# Fitting a minibinder to the strands of an FTP domain

A tyrosine, with its broad ring and polar tip, stands out among the lysines, asparagines and aliphatic side chains on one face of an FTP domain-containing protein from Bacteroidota. That face, built mostly from strands, is the site for an 89-residue minibinder.

Target sequence: MRYFILLFILVLNFKSFGQEIGSIKDGDHIIELHQFENQFSWFYSDINSNTVSNLKSFQFPNIEKVYGIIISGFEREKNHKTYVLTNQDTIVKFEFSRVNGEVQLKVKHNNLLDNTIGSTPALNKKQIQELFGDSIPY

Starting binder: MDEIIKKKFPEDKKVNLKFELEIKNNKLKLKIKDKKYKPVEIKVEGISKSSLKEVEKKIKKVQKDYLEKKIDFLEAQWEIQEFLYKLQQ

Modelled complex:
């Protein structure tokens, strides 16, 4: 009994090197936020990709800064965008637009090493709060 | 049958954002420079010399927008890269 429980726990942990902070699903598109040590990984289904099963990702060290940028963006009246250099080789763009009276976010990911640009589907504030879950201090 | 195109878009008195363009064998290299920032090099395949006029037009537009402070360096870099990516094929 105890050995089966330990083995099951080990198999689960072996398949995951990070802890999932939150996830959201928009149709077939998945967005997941994971933490491993002091690094945060944003996994997403690229809306322009035919291979939604292969998630793209970018990493960042400061979850509070990213959450702050996103939440403050939802509070602005006009369409706007914010560019963040998350490391030497990654620019992330937070695009905010008002559609039918609601603010929506698209997160675009520019990998400077391979010249690819990916995009999340449009996200609302509730989905962002669900994604970040309890990881954000009050 | 490899023709090499090299062009520089030098600073005029009011523009600090510089570009160094090379097209060789359907491969484009573009270096983006401003004294305030680390230079950036973009390499894109699948861009032919027939696209040169469009690339030059985009570079000049980005230089103008940067001078007019409509965009910053990261946005200028993004705008150029997104444009070049759409030209691939």
């Amino acid at each position: 009994m105890r050995y089966f429980i330990l083995l099951f726990i080990l198999v689960l942990n072996f398949k995951s090197f990070g802890q999932e902070i939150g996830s959201i699903k928009d149709g077939d598109h998945i967005i997941e936020l994971h933490q491993f040590e002091n690094q945060f990984s944003w996994f997403y289904s690229d809306i322009n990709s035919n291979t939604v099963s292969n998630l793209k990702s970018f990493q960042f060290p400061n979850i509070e800064k990213v959450y702050g940028i996103i939440i403050s963006g939802f509070e602005r009246e006009k369409n706007h965008k914010t560019y963040v250099l998350t490391n030497q080789d990654t620019i992330v763009k937070f695009e905010f637009s008002r559609v039918n009276g609601e603010v929506q976010l698209k997160v675009k990911h520019n990998n400077l090493l391979d010249n690819t640009i990916g995009s999340t589907p449009a996200l609302n504030k509730k989905q962002i709060q669900e994604l970040f879950g309890d990881s954000i201090p009050y | 049958m490899d023709e090499i195109i090299k062009k520089k878009f030098p600073e005029d008195k009011k523009v600090n954002l510089k570009f160094e363009l090379e097209i060789k064998n359907n491969k484009l290299k573009l270096k983006i420079k401003d004294k305030k920032y680390k230079p950036v090099e973009i390499k894109v395949e699948g861009i032919s010399k027939s696209s040169l006029k469009e690339v030059e037009k985009k570079i000049k537009k980005v230089q103008k927008d940067y001078l007019e402070k409509k965009i910053d360096f990261l946005e200028a870099q993004w705008e150029i890269q997104e444009f070049l990516y759409k030209l691939q094929q």

Nothing here is measured in a laboratory: structures and outcomes alike come from computer prediction.

The binder approaches with its helix 2 and strand 4. Each candidate carries one or two edits to the reference, meaning the best design so far. Edits always refer to binder residues.

## Strand 4 and the face of helix 2

What does E41K, a charge reversal on strand 4, do to the starting design? The candidate ranks higher and becomes the reference. Neither glutamate nor lysine keeps a steady contact with the target, although binder Y85 now rests against target N110. Any benefit is probably indirect, and the contacts do not reveal its cause.

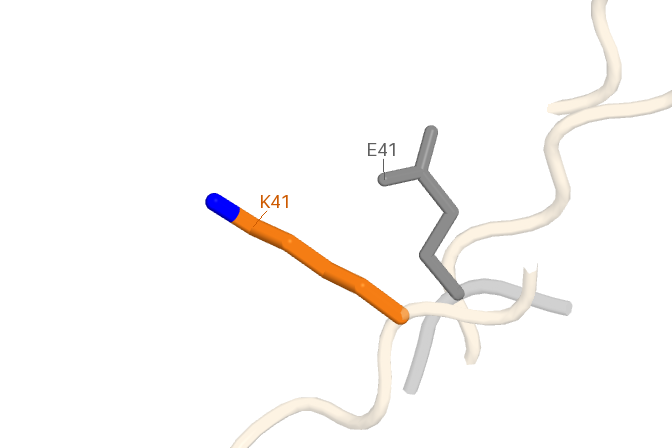
E41K, with no target residue near enough to draw; close-ups show old side chains in gray, new ones in orange and target residues in blue. The close-ups each come from a single predicted structure, whose polar contacts are dashed; a bond that most other predictions lack is treated as absent in the text.

How does E79L+Q81F, on helix 2, fare? It is predicted to bind far more weakly and is dropped. Binder E79 only grazes target K81 and Y83, and leucine loses even that. Phenylalanine trades the hydrogen bond from binder Q81 to target N110 for packing against N110, L112, N115 and I117. Binder L74 and W78 also lose some contacts, so the ring may be crowding the helix out of place, though neither edit is tested alone.

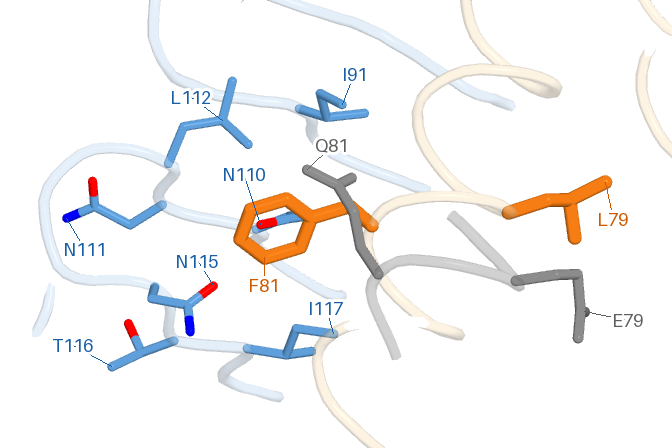
E79L+Q81F beside target I91, N110, L112, N115 and I117.

What follows from E75W+W78Q, also on helix 2? The pair is predicted to destabilize the complex greatly and is discarded. In the reference, binder E75 forms a salt bridge with target K81 and leans on Y83, while binder W78 covers target Y83, I91, V92, K93, K108, H109, N110 and I117. The candidate has no reliable placement. Losing either the charge pair or the broad indole surface could account for that.

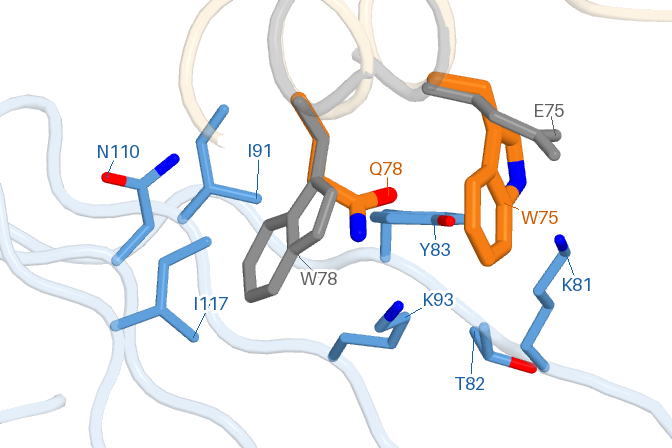
E75W+W78Q laid onto the earlier pose, with target K81, Y83, I91, K93, N110 and I117.

Further along the helix, what is the effect of E82L+Y85A? This candidate ranks far lower, leaving the reference unchanged. Binder E82 lies against target I117, and binder Y85 hydrogen-bonds to target N110 while covering N110, N115, T116 and I117. The model cannot position the edited binder with confidence. Alanine offers neither ring nor hydroxyl, a plausible cause, but the leucine's share is unknown.

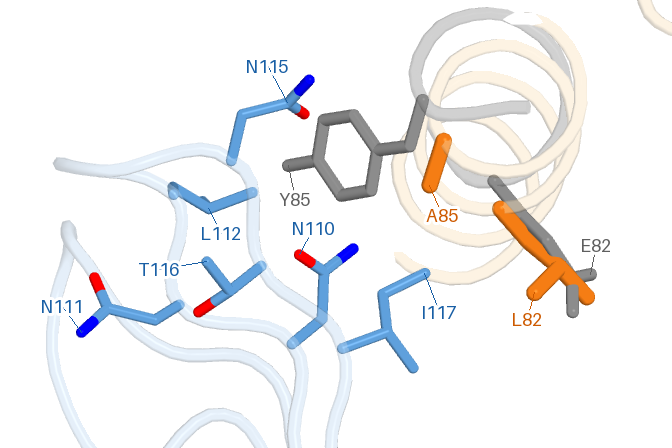
E82L+Y85A near target N110, N115, T116 and I117.

What happens with E75R+E79H, a turn apart on helix 2? Predicted binding is much weaker, and the pair is set aside. Both original glutamates lie by target K81 and Y83, with E75 making the salt bridge. No dependable pose emerges to inspect, but removing the acids and offering arginine to a lysine could well turn attraction into repulsion.

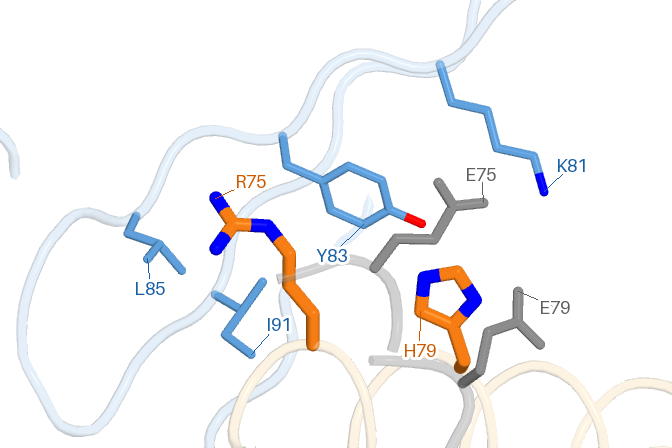
E75R+E79H with target K81, Y83, L85 and I91.

How does K43D+E75N, spanning strand and helix, compare? It ranks far below the reference and is not kept. Binder K43 hydrogen-bonds to target N115 through its backbone, which aspartate could in principle also do. Asparagine at 75, however, is shorter than glutamate and has no charge to pair with target K81. That makes it the likelier cause, although the uncertain pose leaves the question open.

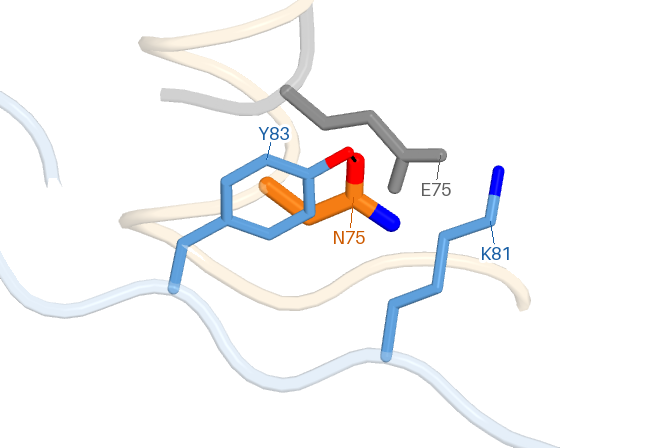
E75N beside target K81 and Y83.

## Around target L112 and the sides of the site

What does Q81T+E82Q do on helix 2? It is predicted to bind more tightly, and both edits enter the reference. Threonine preserves the hydrogen bond to target N110 and adds packing against L112. Glutamine at 82 lies on target I117 as glutamate did, while binder W78 loses touch with target H109. A compact side chain with both hydroxyl and methyl seems suited to an asparagine beside a leucine, but the gain belongs to the pair.

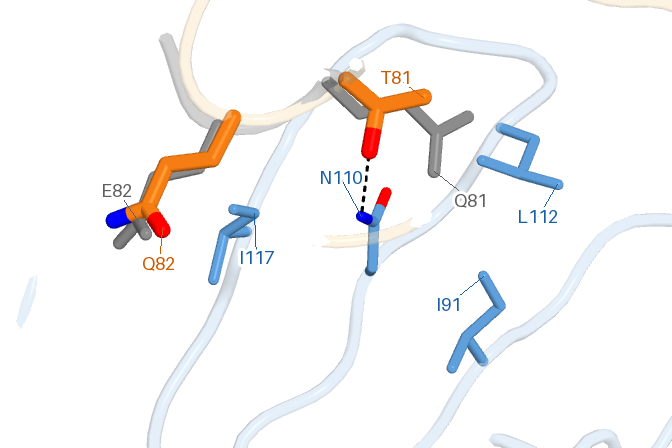
Q81T+E82Q with target I91, N110, L112 and I117.

What comes of Y37N, in a binder loop? The candidate ranks higher and takes over as the reference. Neither side chain has a lasting contact with the target. Elsewhere, binder Q88 gains a hydrogen bond to target N115, which may help, but the contacts do not show how the loop edit brings it about.

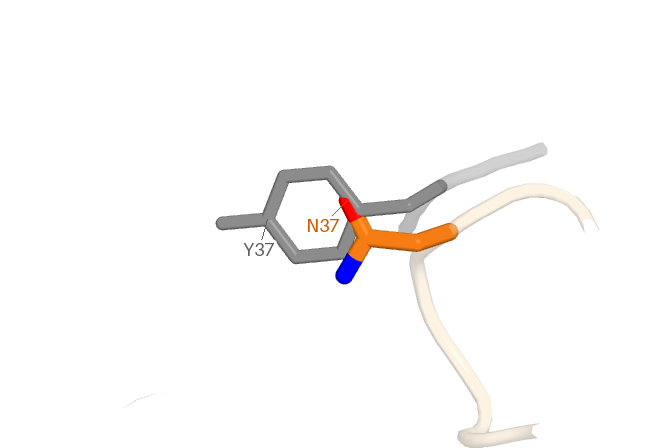
Y37N, with no target residue close enough to appear.

How does the complex respond to E45R+L74F, on strand 4 and helix 2? The pair is predicted to destabilize it and is left behind. Binder E45 makes a backbone hydrogen bond to target N115, whereas arginine only brushes L113 and N115. Binder L74 nestles against target Y83, V84, L85 and I91, but phenylalanine retains only Y83 and L85. The flat ring may fit this hydrophobic patch less well, or the lost hydrogen bond may be responsible.

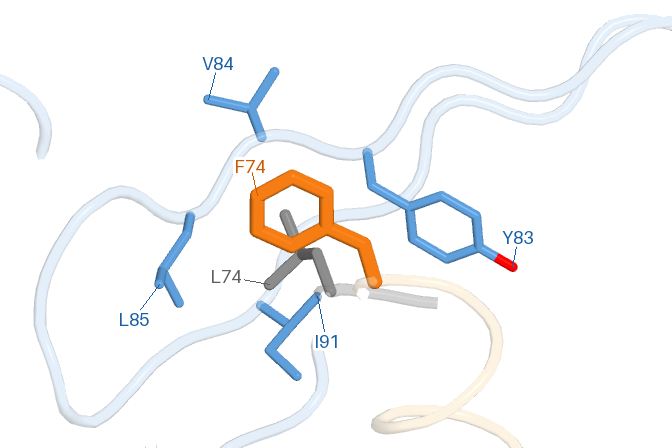
L74F against target Y83, V84, L85 and I91.

What about K43G+Q77A, which trims a side chain on both strand and helix? Tighter binding is predicted, so this becomes the reference. Glycine keeps the backbone hydrogen bond to target N115, which needs no side chain. Alanine scarcely reaches target I91, where glutamine packed, and binder I42 now settles against target L112. Less bulk may let the strand sit more snugly, though the two edits cannot be separated.

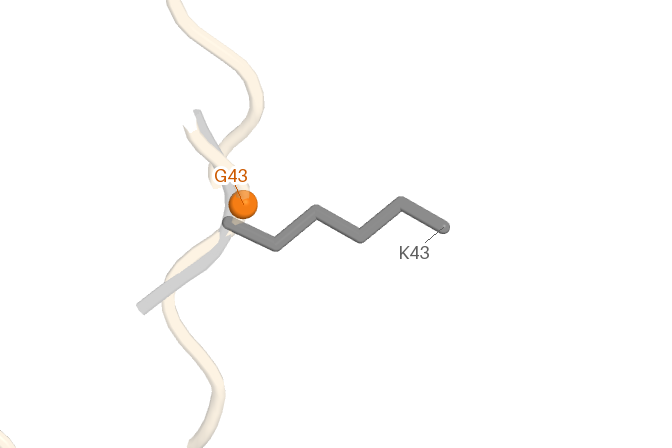
K43G, with no target residue within drawing range.

## Helix 2, from target K81 to N115

Where does E75Q+Y85H rank? Far lower, and the reference stands. Glutamine still leans on target Y83 but cannot form the salt bridge with K81. Histidine touches target N115 and I117 and hydrogen-bonds to the N115 backbone, yet gives up N110 and T116. Binder K38 gains a hydrogen bond to target Q88, and binder V40 meets target L112, while binder V44, T81 and Q88 each lose a contact. These conservative-looking edits seem to loosen both ends of the helix's grip.

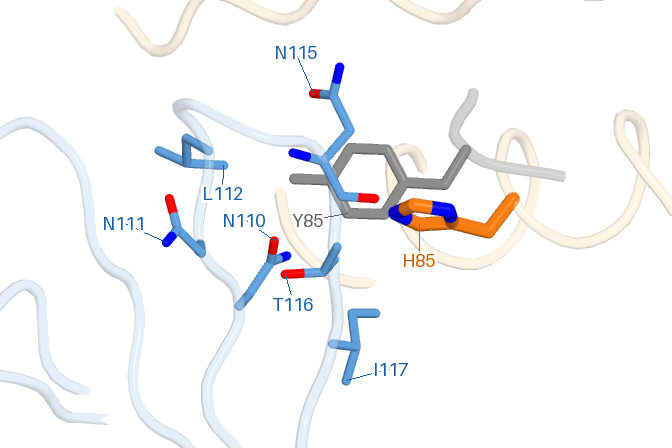
Y85H among target N110, N115, T116 and I117.

What does Y85N do by itself? It is predicted to weaken binding sharply and is rejected. Asparagine merely skims target N115, losing the tyrosine's hydrogen bond to N110 and its broad packing. Binder T81 also lets go of target L112, and binder Q88 of target N115. This single edit suggests that polarity is not enough here: the site appears to need the tyrosine's reach and ring surface.

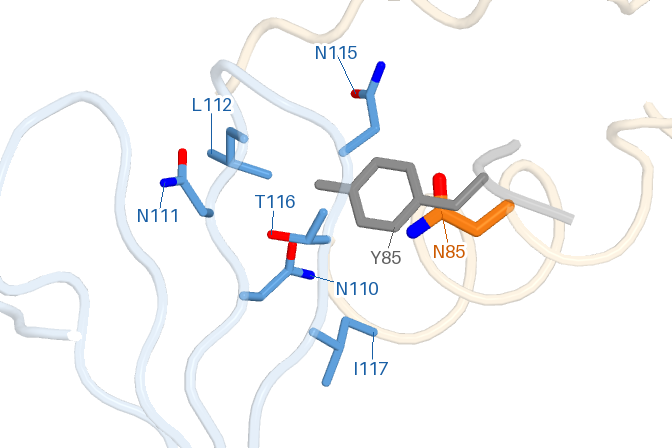
Y85N with target N110, N115, T116 and I117.

What results from L74R+Y85H, at opposite ends of the helix's contact face? The predicted destabilization is large, and neither edit is retained. In the reference, binder L74 sits on target Y83, V84 and L85, and binder Y85 spans target N110 to I117. The candidate finds no convincing pose. A charge on the hydrophobic patch and a smaller ring at 85 could each be costly.

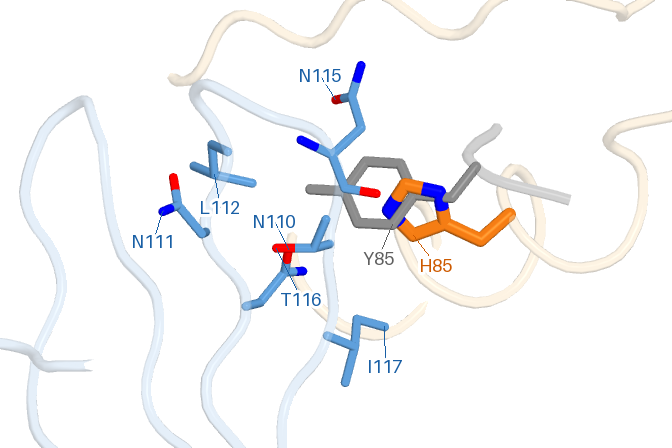
Y85H near target N110, N115, T116 and I117.

Does A77V, in the middle of the contact face, change the ranking? It ranks about the same, so alanine stays. Valine packs against target I91, which alanine hardly reaches, but binder I42 loses its contact with target L112. The two changes may offset each other, or both may matter little.

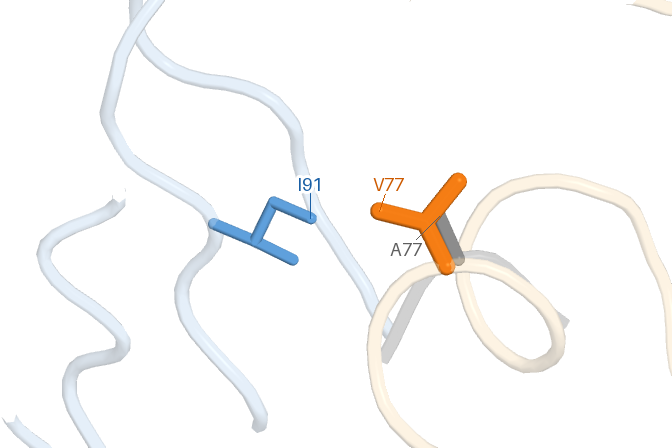
A77V next to target I91.

How does Q82N, shortening a helix side chain by one carbon, fare? Predicted binding is essentially unchanged, and the reference keeps glutamine. Both amides lie against target I117, so this contact seems tolerant of a small difference in length.

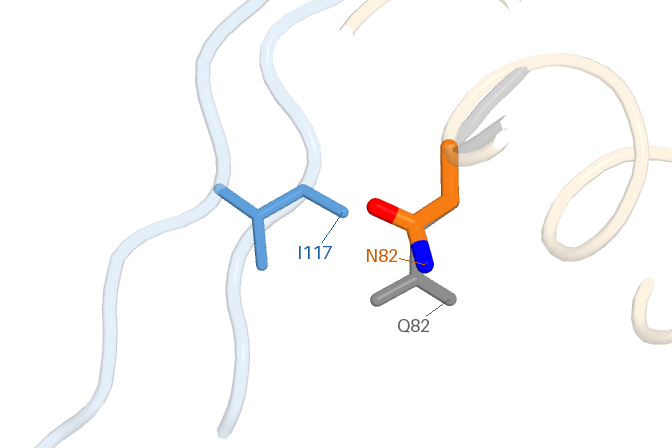
Q82N next to target I117.

What is the effect of E75R alone? The candidate ranks much lower and is discarded. The salt bridge to target K81 and the packing on Y83 both vanish, arginine finds no steady partner, and the binder shifts position. Here the loss traces to position 75 itself. Together with the earlier candidates carrying tryptophan, asparagine or glutamine there, this suggests that the negative charge helps hold the helix in place.

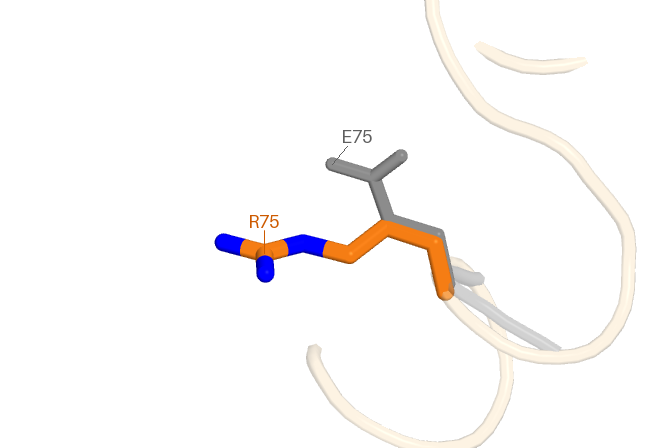
E75R, with the old binder laid onto the new pose and no target residue near enough to draw.

## The rim of the interface

What does Q88R do in the loop after helix 2? It is predicted to leave the complex about as stable, and is not adopted. Binder Q88 hydrogen-bonds to target N115, and arginine does so through that residue's backbone. Either long polar side chain appears able to serve, with no evident benefit from the added charge.

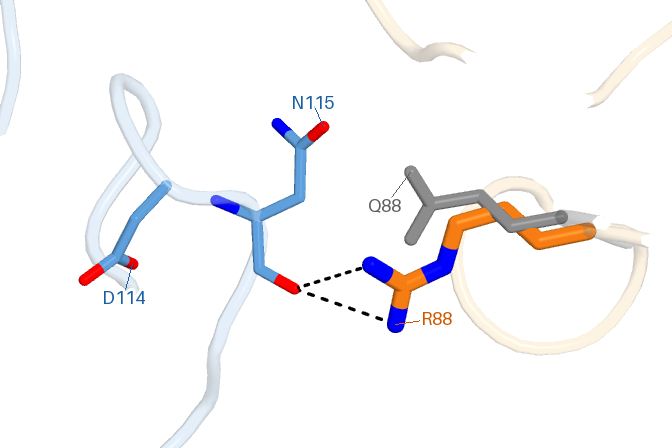
Q88R beside target D114 and N115.

How does K41Y, on strand 4, compare? It ranks level with the reference, which keeps lysine. Both side chains only graze target L112, so the ring finds little to pack against. A positive charge at this position does not seem necessary.

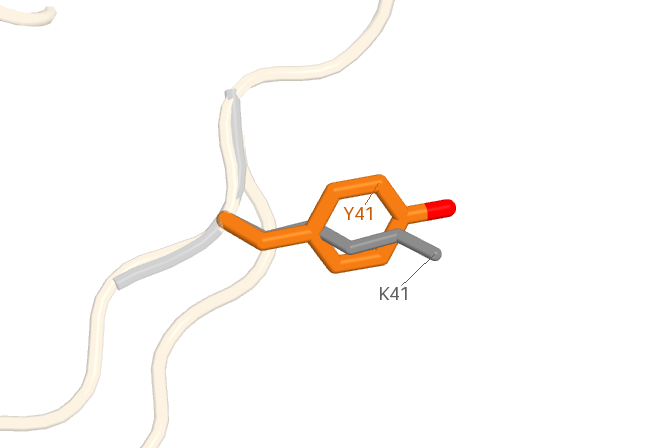
K41Y, with no target residue close enough to show.

## What this target wants from a binder

The best design carries Y37N+E41K+K43G+Q77A+Q81T+E82Q. It ranks far higher than the start, and its interface is predicted with confidence.

Final binder: MDEIIKKKFPEDKKVNLKFELEIKNNKLKLKIKDKKNKPVKIGVEGISKSSLKEVEKKIKKVQKDYLEKKIDFLEAAWEITQFLYKLQQ

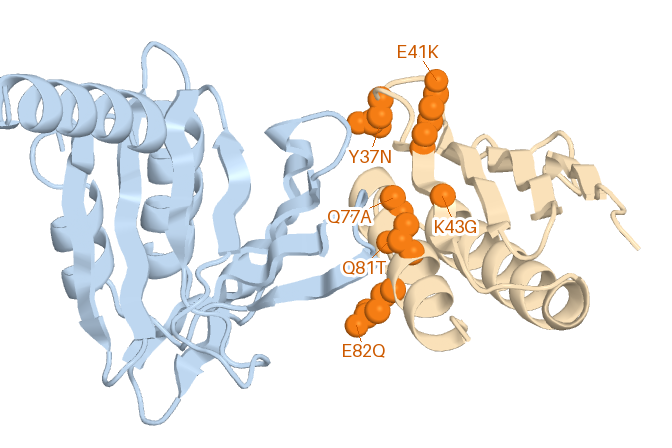
The whole final complex, with the target pale blue, the binder pale orange and side chains that differ from the start as orange spheres.

The predictions favor a helix anchored at both ends of its contact face. At one end, binder E75 supplies an acid for target K81 and rests on Y83. At the other, binder Y85 offers a long aromatic side chain that hydrogen-bonds to target N110 and covers N115, T116 and I117. Binder W78 spreads across the middle, and binder L74 gives aliphatic packing to target Y83, V84 and L85. Keeping those two looks prudent, although they are only ever edited alongside another position.

Around this core, the predictions favor a small hydrogen-bonding residue at binder 81, facing target N110 and L112, and a neutral amide at 82 over target I117. On strand 4, binder I42 packs on target L112, while V44 and the backbone of G43 meet target N115. Binder 77 accepts alanine or valine, 88 glutamine or arginine, and 41 lysine or tyrosine.

The changes to avoid, by these predictions, are losing or reversing the negative charge at binder 75 and shrinking the tyrosine at 85. With less certainty, the same goes for replacing W78, putting a bulky ring at 81, or placing a ring or a charge at 74.